User: The target is a bacterial ABM domain-containing protein: MKWLEVIKLRSAGKDSPLLEELLLSIDKFNQRGLVEMKTFHHSALESDWSIHLHWESERPQQNGSSFGLRLAQAFKEFGLVDHSIWIEEEK

The starting nanobody, numbered sequentially along the chain: QVQLQESGGGLVQAGGSLRLSCVASGRTISEDTVVWFRQAPGKERKFVAAITIKRISYAESVKGRFTISRDNAKNTVHLQMNSLKPEDTAVYYCHSFSWRTAEAYWGKGTQVTVSS

A model of the two together, with the target as the first chain:
């Protein structure tokens, strides 16, 4: 099945070069079922970022992939993190 | 158990050179984003240099003087620091992050002191 995992971050600190270097270095590695991984900055809010993980796999039972949960946890040191999963609607 | 250990710090006169090493144990960092930071007493931690699988970047204040490199055979990232200035005095930390595993680690730091 196809599903989307979204990690949104609102940075607590201005001038956080570590966060910026991490987000600029994003790359997909061999994760079973992970088709695509992209990072977005908010169009207006300098502190806001979003990471999208596009999956083709079984839906996880724990409100996210193990990878996505670890990623969300790793980013909590930078500010407020929102982690959500979205199921593609099909006919 | 994963550990990052910095070394190569010390006391040096202005204009001198030091080479810092960040050695990882317990996991391979060859594909990690590795970042050097420095923190002077009473100041915020500041970015120095980064190496990823795609690129290398430097803070403006160190461009042309510092060089970051990777030695994968030794699971190590180096920071070569040339033309050192008293304002380079700080504790230098390495940070490692893997986009493969979503794991992040900090080293304990190594002191660099540049005398005038």
């Amino acid at each position: 099945m196809k599903w989307l995992e979204v990690i949104k971050l609102r940075s607590a600190g201005k001038d956080s070069p570590l966060l910026e270097e991490l987000l600029l270095s994003i790359d997909k590695f061999n994760q079973r079922g992970l088709v695509e991984m992209k990072t977005f900055h908010h169009s207006a809010l300098e502190s806001d970022w979003s990471i999208h993980l596009h999956w083709e796999s079984e839906r996880p039972q724990q409100n996210g992939s193990s990878f996505g949960l670890r990623l969300a946890q790793a980013f909590k040191e930078f500010g407020l993190v929102d982690h959500s999963i979205w199921i593609e609607e099909e006919k | 158990q994963v550990q990052l250990q910095e070394s190569g710090g010390g006391l040096v006169q202005a204009g001198g050179s030091l080479r810092l090493s960040c050695v990882a144990s317990g996991r391979t960092i060859s594909e990690d984003t590795v970042v050097w930071f420095r923190q002077a007493p009473g100041k915020e931690r500041k970015f120095v240099a980064a190496i990823t699988i795609k690129r290398i970047s430097y803070a403006e204040s160190v461009k042309g003087r510092f060089t970051i490199s990777r030695d994968n055979a030794k699971n190590t990232v180096h920071l070569q620091m040339n033309s050192l200035k008293p304002e380079d005095t700080a504790v230098y930390y390495c940070h490692s992050f893997s986009w493969r595993t979503a794991e992040a680690y900090w080293g304990k730091g190594t002191q660099v002191t540049v005398s005038s």

Reply: All structures and outcomes here are computed predictions, and none has been confirmed by experiment.

User: What is the verdict on S57->R/W99->N in the binder? S57, in CDR2, hydrogen-bonds to target E21. W99, in CDR3, nestles among target L22, I26, F29, M37, I51, L71 and F75.

Reply: Detrimental, by prediction, with no reliable pose. Asparagine probably cannot fill the tryptophan's hydrophobic pocket, though the replacements are not separated. The starting design remains the baseline.

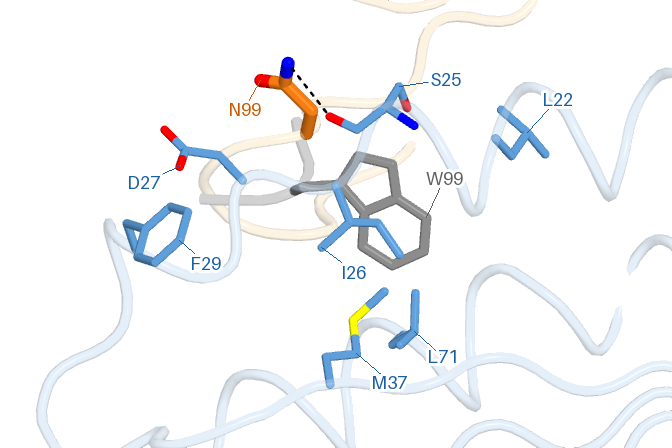
W99->N near target L22, I26 and F29, with the old side chain gray, the new one orange and the target blue. In every panel, a dashed line is a polar contact in that particular model; a bond that most other predictions lack is treated as absent in the text.

User: Does R55->S/R100->K give the target a stronger partner? R55, in CDR2, forms a salt bridge with target E21, and the backbone of R100, in CDR3, hydrogen-bonds to target Q31.

Reply: No, a far weaker predicted partner, whose placement is uncertain. Lysine preserves its position's charge and serine does not, so I suspect the lost salt bridge.

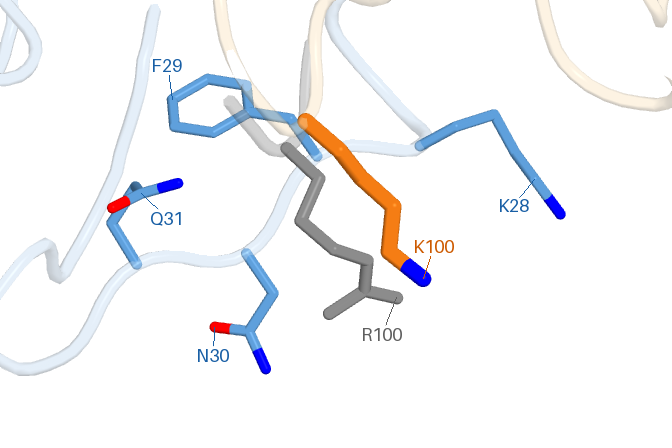
R100->K beside target F29, N30 and Q31.

User: Does T52->W/R100->N impair binding? T52, in CDR2, rests against target S25, and R100 has that backbone bond to target Q31.

Reply: Yes, predicted binding is badly impaired, and no dependable pose emerges. Tryptophan may be too bulky beside target S25, but asparagine could share the blame.

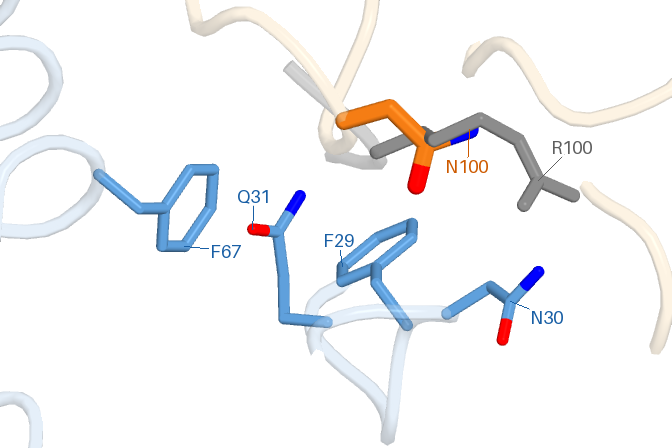
R100->N with target F29, Q31 and F67.

User: What is the expected effect of T28->S/T101->H? T28, in CDR1, has no lasting target contact, while the backbone of T101, in CDR3, hydrogen-bonds to target R70.

Reply: It is expected to enhance binding, and this variant becomes the baseline. S28 still makes no steady contact and H101 keeps the same bond, so the contacts leave the gain unexplained.

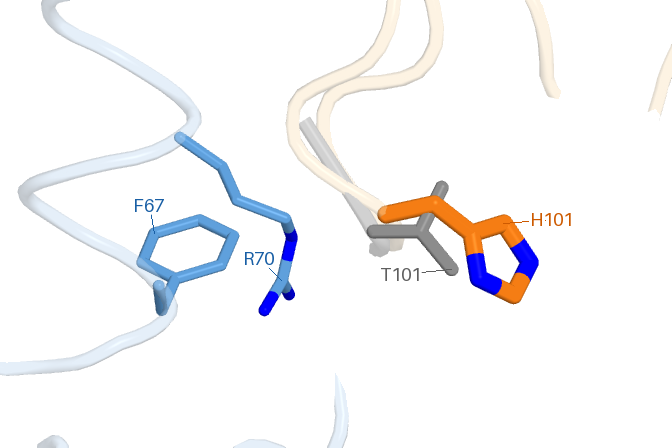
T101->H next to target F67 and R70.

User: Is it true that E31->D/S57->I binds more poorly than the baseline? E31, in CDR1, lies against target F29, and S57 bonds to target E21.

Reply: Yes, much more poorly in the prediction, which finds no convincing pose. Isoleucine offers the target's glutamate no hydrogen bond, and the shorter aspartate may fall short of target F29.

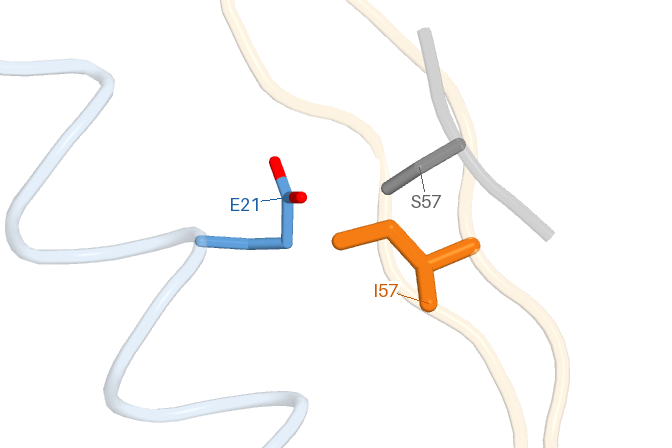
S57->I beside target E21.

User: What is the verdict on T52->I/K54->R? T52 meets target S25, and K54, also in CDR2, only grazes target I26 and D27.

Reply: Strongly detrimental, as modelled. Without a trustworthy pose the cause is unclear, though position 52 may need something small and polar.

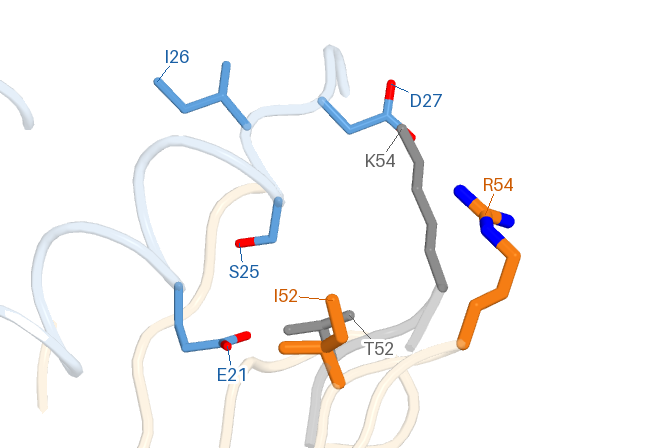
T52->I/K54->R near target S25, I26 and D27.

User: Does W99->Y/H101->D make a stronger partner? W99 fills the target's hydrophobic pocket and hydrogen-bonds to the backbone of target L22. H101 bonds to target R70.

Reply: No, a much weaker one is predicted, with no settled pose. Tyrosine is aromatic but may reproduce neither the indole's shape nor its hydrogen bond. The aspartate's share is unknown.

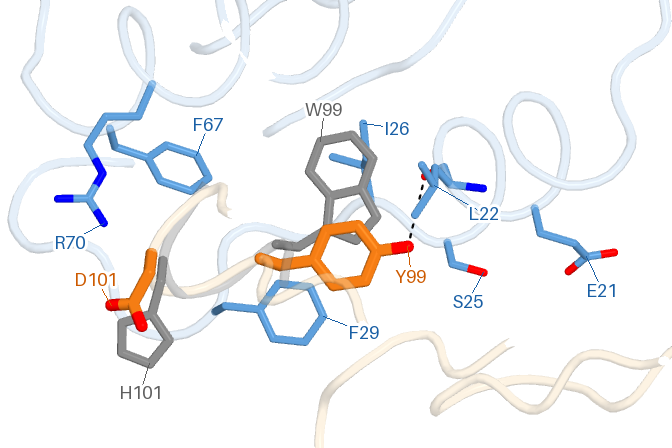
W99->Y/H101->D among target L22, I26, F29 and R70.

User: Does E31->N/T33->K impair binding? E31 touches target F29. T33, also in CDR1, contacts target L22 and hydrogen-bonds to target S25.

Reply: Yes, severely, according to a prediction that cannot place the binder reliably. A long, charged lysine plausibly fits badly against the target's leucine.

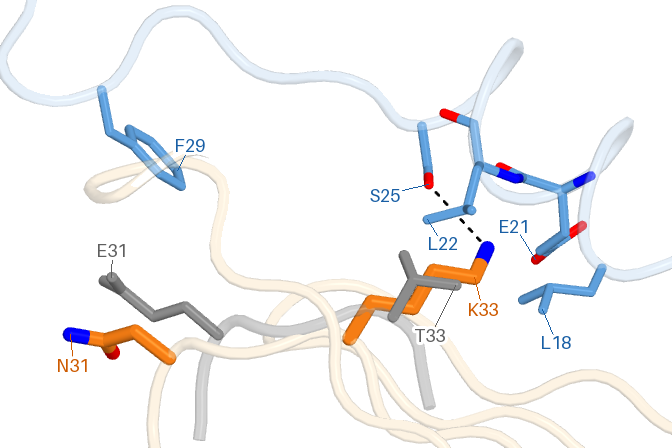
E31->N/T33->K near target L22, S25 and F29.

User: What should I expect from T33->K/S57->P? T33 sits by target L22 and S25, and S57 bonds to target E21.

Reply: Expect sharply diminished binding, again without a clear pose. K33 recurs in a losing variant, but proline also removes a hydrogen-bond donor and may distort the binder's backbone.

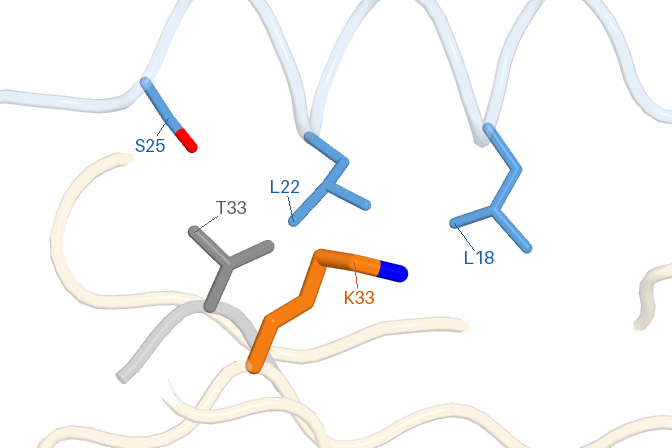
T33->K with target L18, L22 and S25.

User: Is E31->R/H95->F a poorer binder than the baseline? E31 leans on target F29, and H95, in CDR3, hydrogen-bonds to target E77.

Reply: No, it is predicted to bind far more strongly, and becomes the baseline. R31 forms a salt bridge with D27 in a target loop, while F95 nestles against L18 and F78 on the target's helices. Charge pairing and hydrophobic burial may both contribute, apparently outweighing lost hydrogen bonds to target E77 and S25.

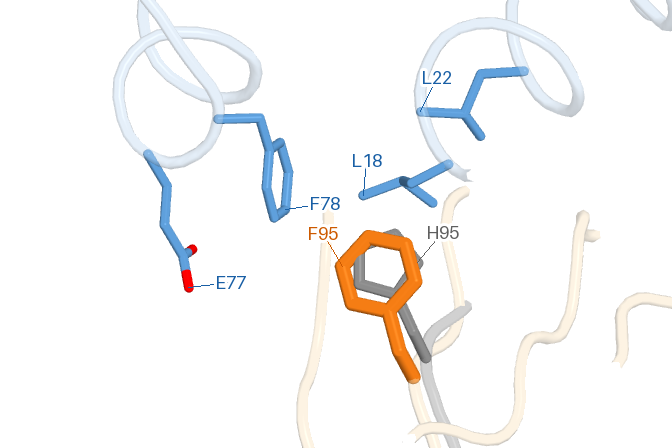
H95->F among target L18, L22, E77 and F78.

User: What is the verdict on T33->P/R100->K? T33 now touches target L22, and R100 lies along target F29.

Reply: Neutral, by prediction, so the baseline stays. P33 contacts target L22 and S25, and K100 still meets target F29. Both seem tolerated, which strengthens the suspicion against R55->S earlier.

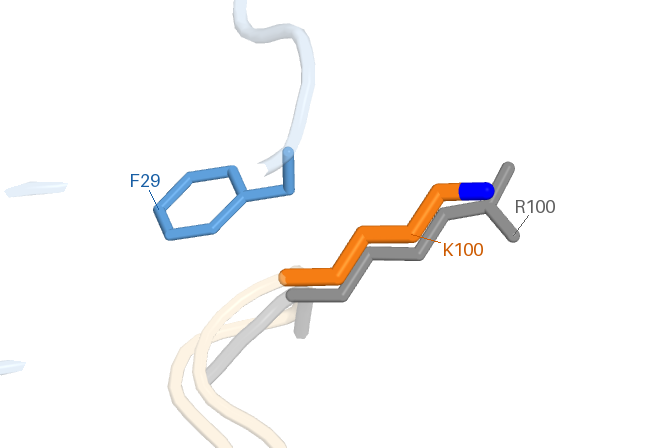
R100->K against target F29.

User: Does I53->L/F95->H give a stronger partner? I53, in CDR2, touches target D27, and F95 contacts target L18 and F78.

Reply: No, a weaker one, as computed. L53 still touches target D27. H95 regains the bond to target E77 and stays against F78, but leaves L18. That suggests hydrophobic contact is worth more here, although the leucine may also cost something.

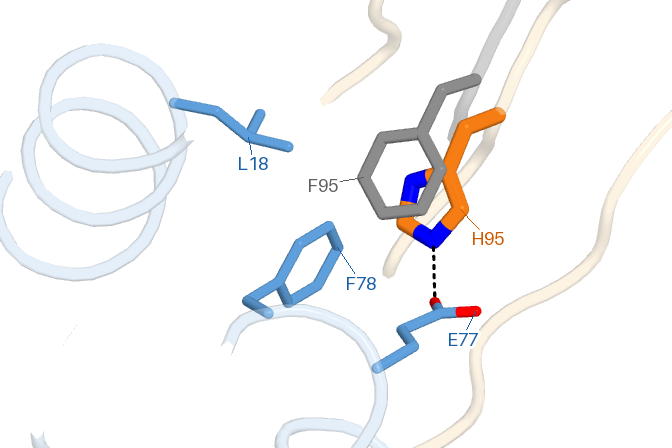
F95->H near target L18, E77 and F78.

User: Does T33->P/S57->R impair binding? T33 rests on target L22, and S57 hydrogen-bonds to target E21.

Reply: No, it improves predicted binding and becomes the baseline. P33 keeps the leucine contact, while R57 lies against target P17 and forms salt bridges with target E20 and E21. Since P33 appeared in a neutral variant, arginine pairing with this acidic helix is the likelier cause. That also points to W99->N as the first variant's problem.

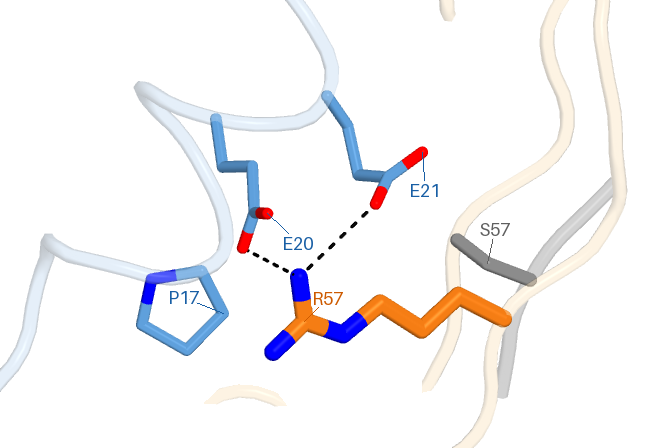
S57->R beside target P17, E20 and E21.

User: What effect is expected from F97->R/H101->K? F97, in CDR3, sits among target L22, L71 and F75, and H101 bonds to target R70.

Reply: Greatly diminished binding is expected. R97 gains a salt bridge with target E77 but leaves L71 and F75, and K101 only brushes target R70. The new ion pair probably cannot repay the lost aromatic packing, and the target's arginine may repel lysine.

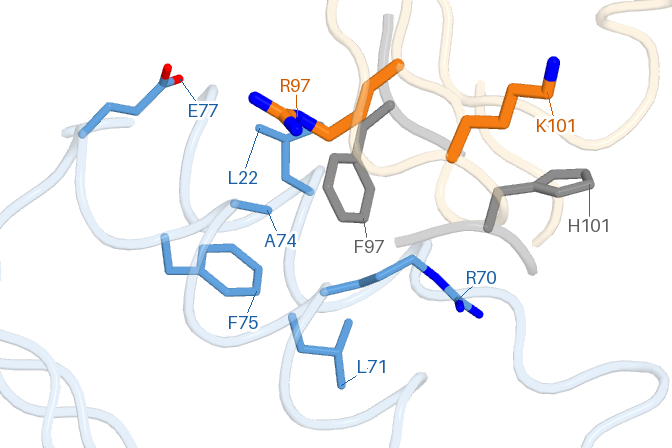
F97->R/H101->K among target L22, R70, L71, F75 and E77.

User: Is it true that K54->N/R100->F binds more poorly? K54 now contacts target S25, and R100 contacts target F29.

Reply: Yes, far more poorly in the prediction. N54 has no lasting contact. F100 touches target F29 and N30 and makes a backbone bond to Q31, yet the binder's W99 loses target F29. That shift may matter, as may removing two positive charges near an acidic surface.

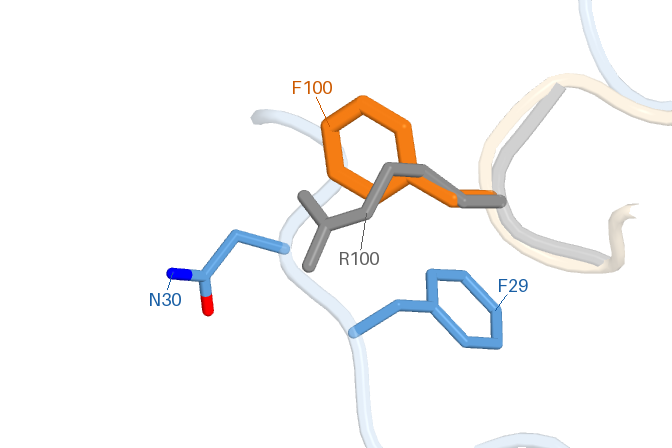
R100->F beside target F29 and N30.

User: What is the verdict on A50->N/I53->T? A50, in CDR2, sits against target E21, and I53 against target S25 and D27.

Reply: Highly detrimental, as predicted. N50 still meets target E21, T53 hardly reaches target D27, and framework contacts with target K14 and P17 disappear. Asparagine may crowd a tight spot while threonine covers too little of the target's loop.

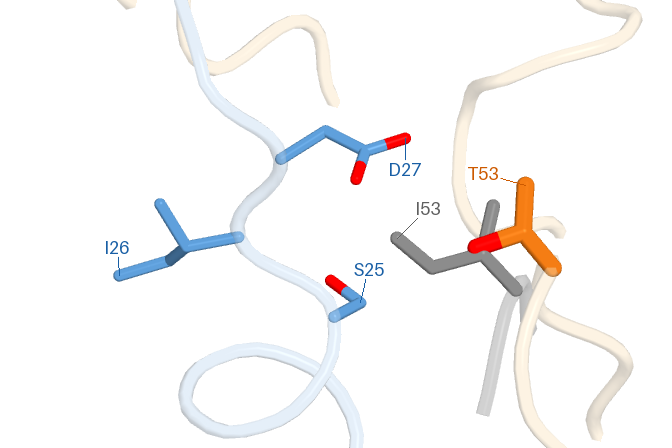
I53->T near target S25, I26 and D27.

User: Does I53->L/A102->L make a stronger partner? I53 touches target S25 and D27, and A102, in CDR3, touches target F67, R70 and L71.

Reply: No, a far weaker predicted one. L53 loses steady contact. L102 keeps alanine's neighbors, but F97 slips off target L71 and W99 off target M37. The extra bulk may push CDR3 out of position.

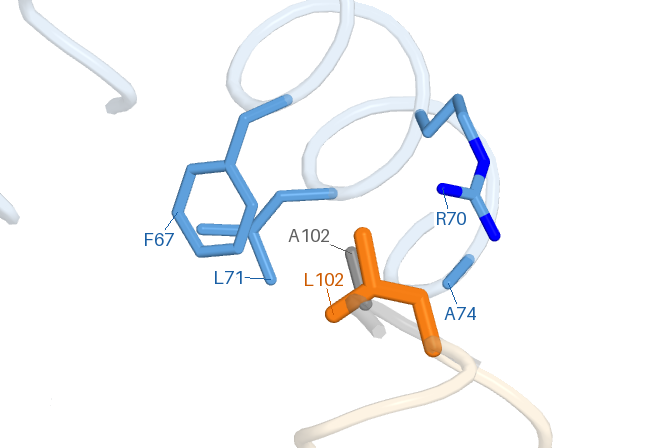
A102->L among target F67, R70, L71 and A74.

User: Does T52->P/R57->S impair binding? T52 contacts target S25, and R57 pairs with target E20 and E21.

Reply: Yes, heavily, as modelled. P52 barely reaches target E21 and S25, and S57 only skims target E21. Losing the salt bridges probably hurts, and proline may also bend CDR2.

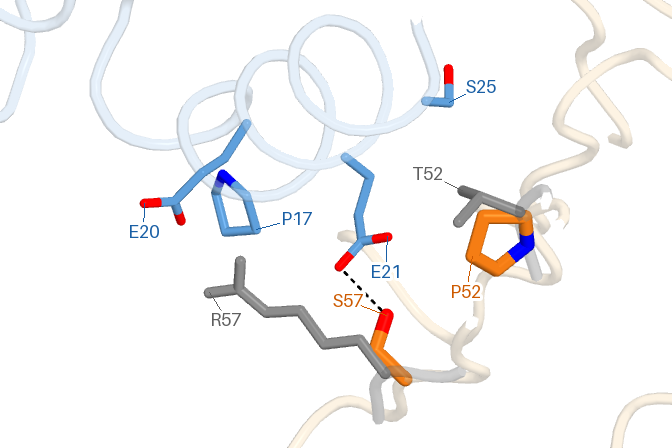
T52->P/R57->S near target E20, E21 and S25.

User: Which design is best overall?

Reply: The one carrying T28->S/E31->R/T33->P/S57->R/H95->F/T101->H, which has a confidently modelled interface and is predicted to bind far better than the start: QVQLQESGGGLVQAGGSLRLSCVASGRSISRDPVVWFRQAPGKERKFVAAITIKRIRYAESVKGRFTISRDNAKNTVHLQMNSLKPEDTAVYYCFSFSWRHAEAYWGKGTQVTVSS

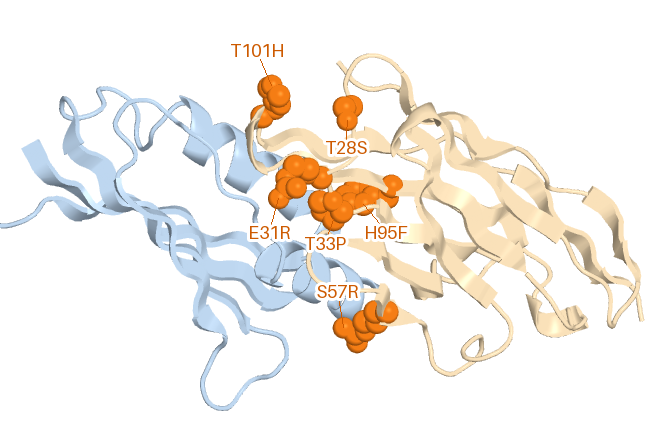
The whole final complex, with the target pale blue, the binder pale orange and the side chains that differ from the start as orange spheres.

User: What does this target want from a binder?

Reply: The predictions favor a hydrophobic center built from CDR3. W99 fills the pocket around target L22, I26, F29, M37 and I51, F97 covers target L71 and F75, and F95 meets target L18 and F78. Around it they favor positive charges facing the target's acids: R31 at D27, R55 at E21, and R57 at E20 and E21.

Close contacts seem to suit small residues, namely the binder's A50, T52, A102 and proline or threonine at 33. Isoleucine is favored at 53, a long basic side chain at 100, and histidine at 101, with its backbone bonded to target R70.

The predictions argue against shrinking W99, trading the central aromatics for polar or charged residues, removing the salt bridges, and adding bulk at the small positions. Because every variant pairs two replacements, these preferences for single positions remain inferences.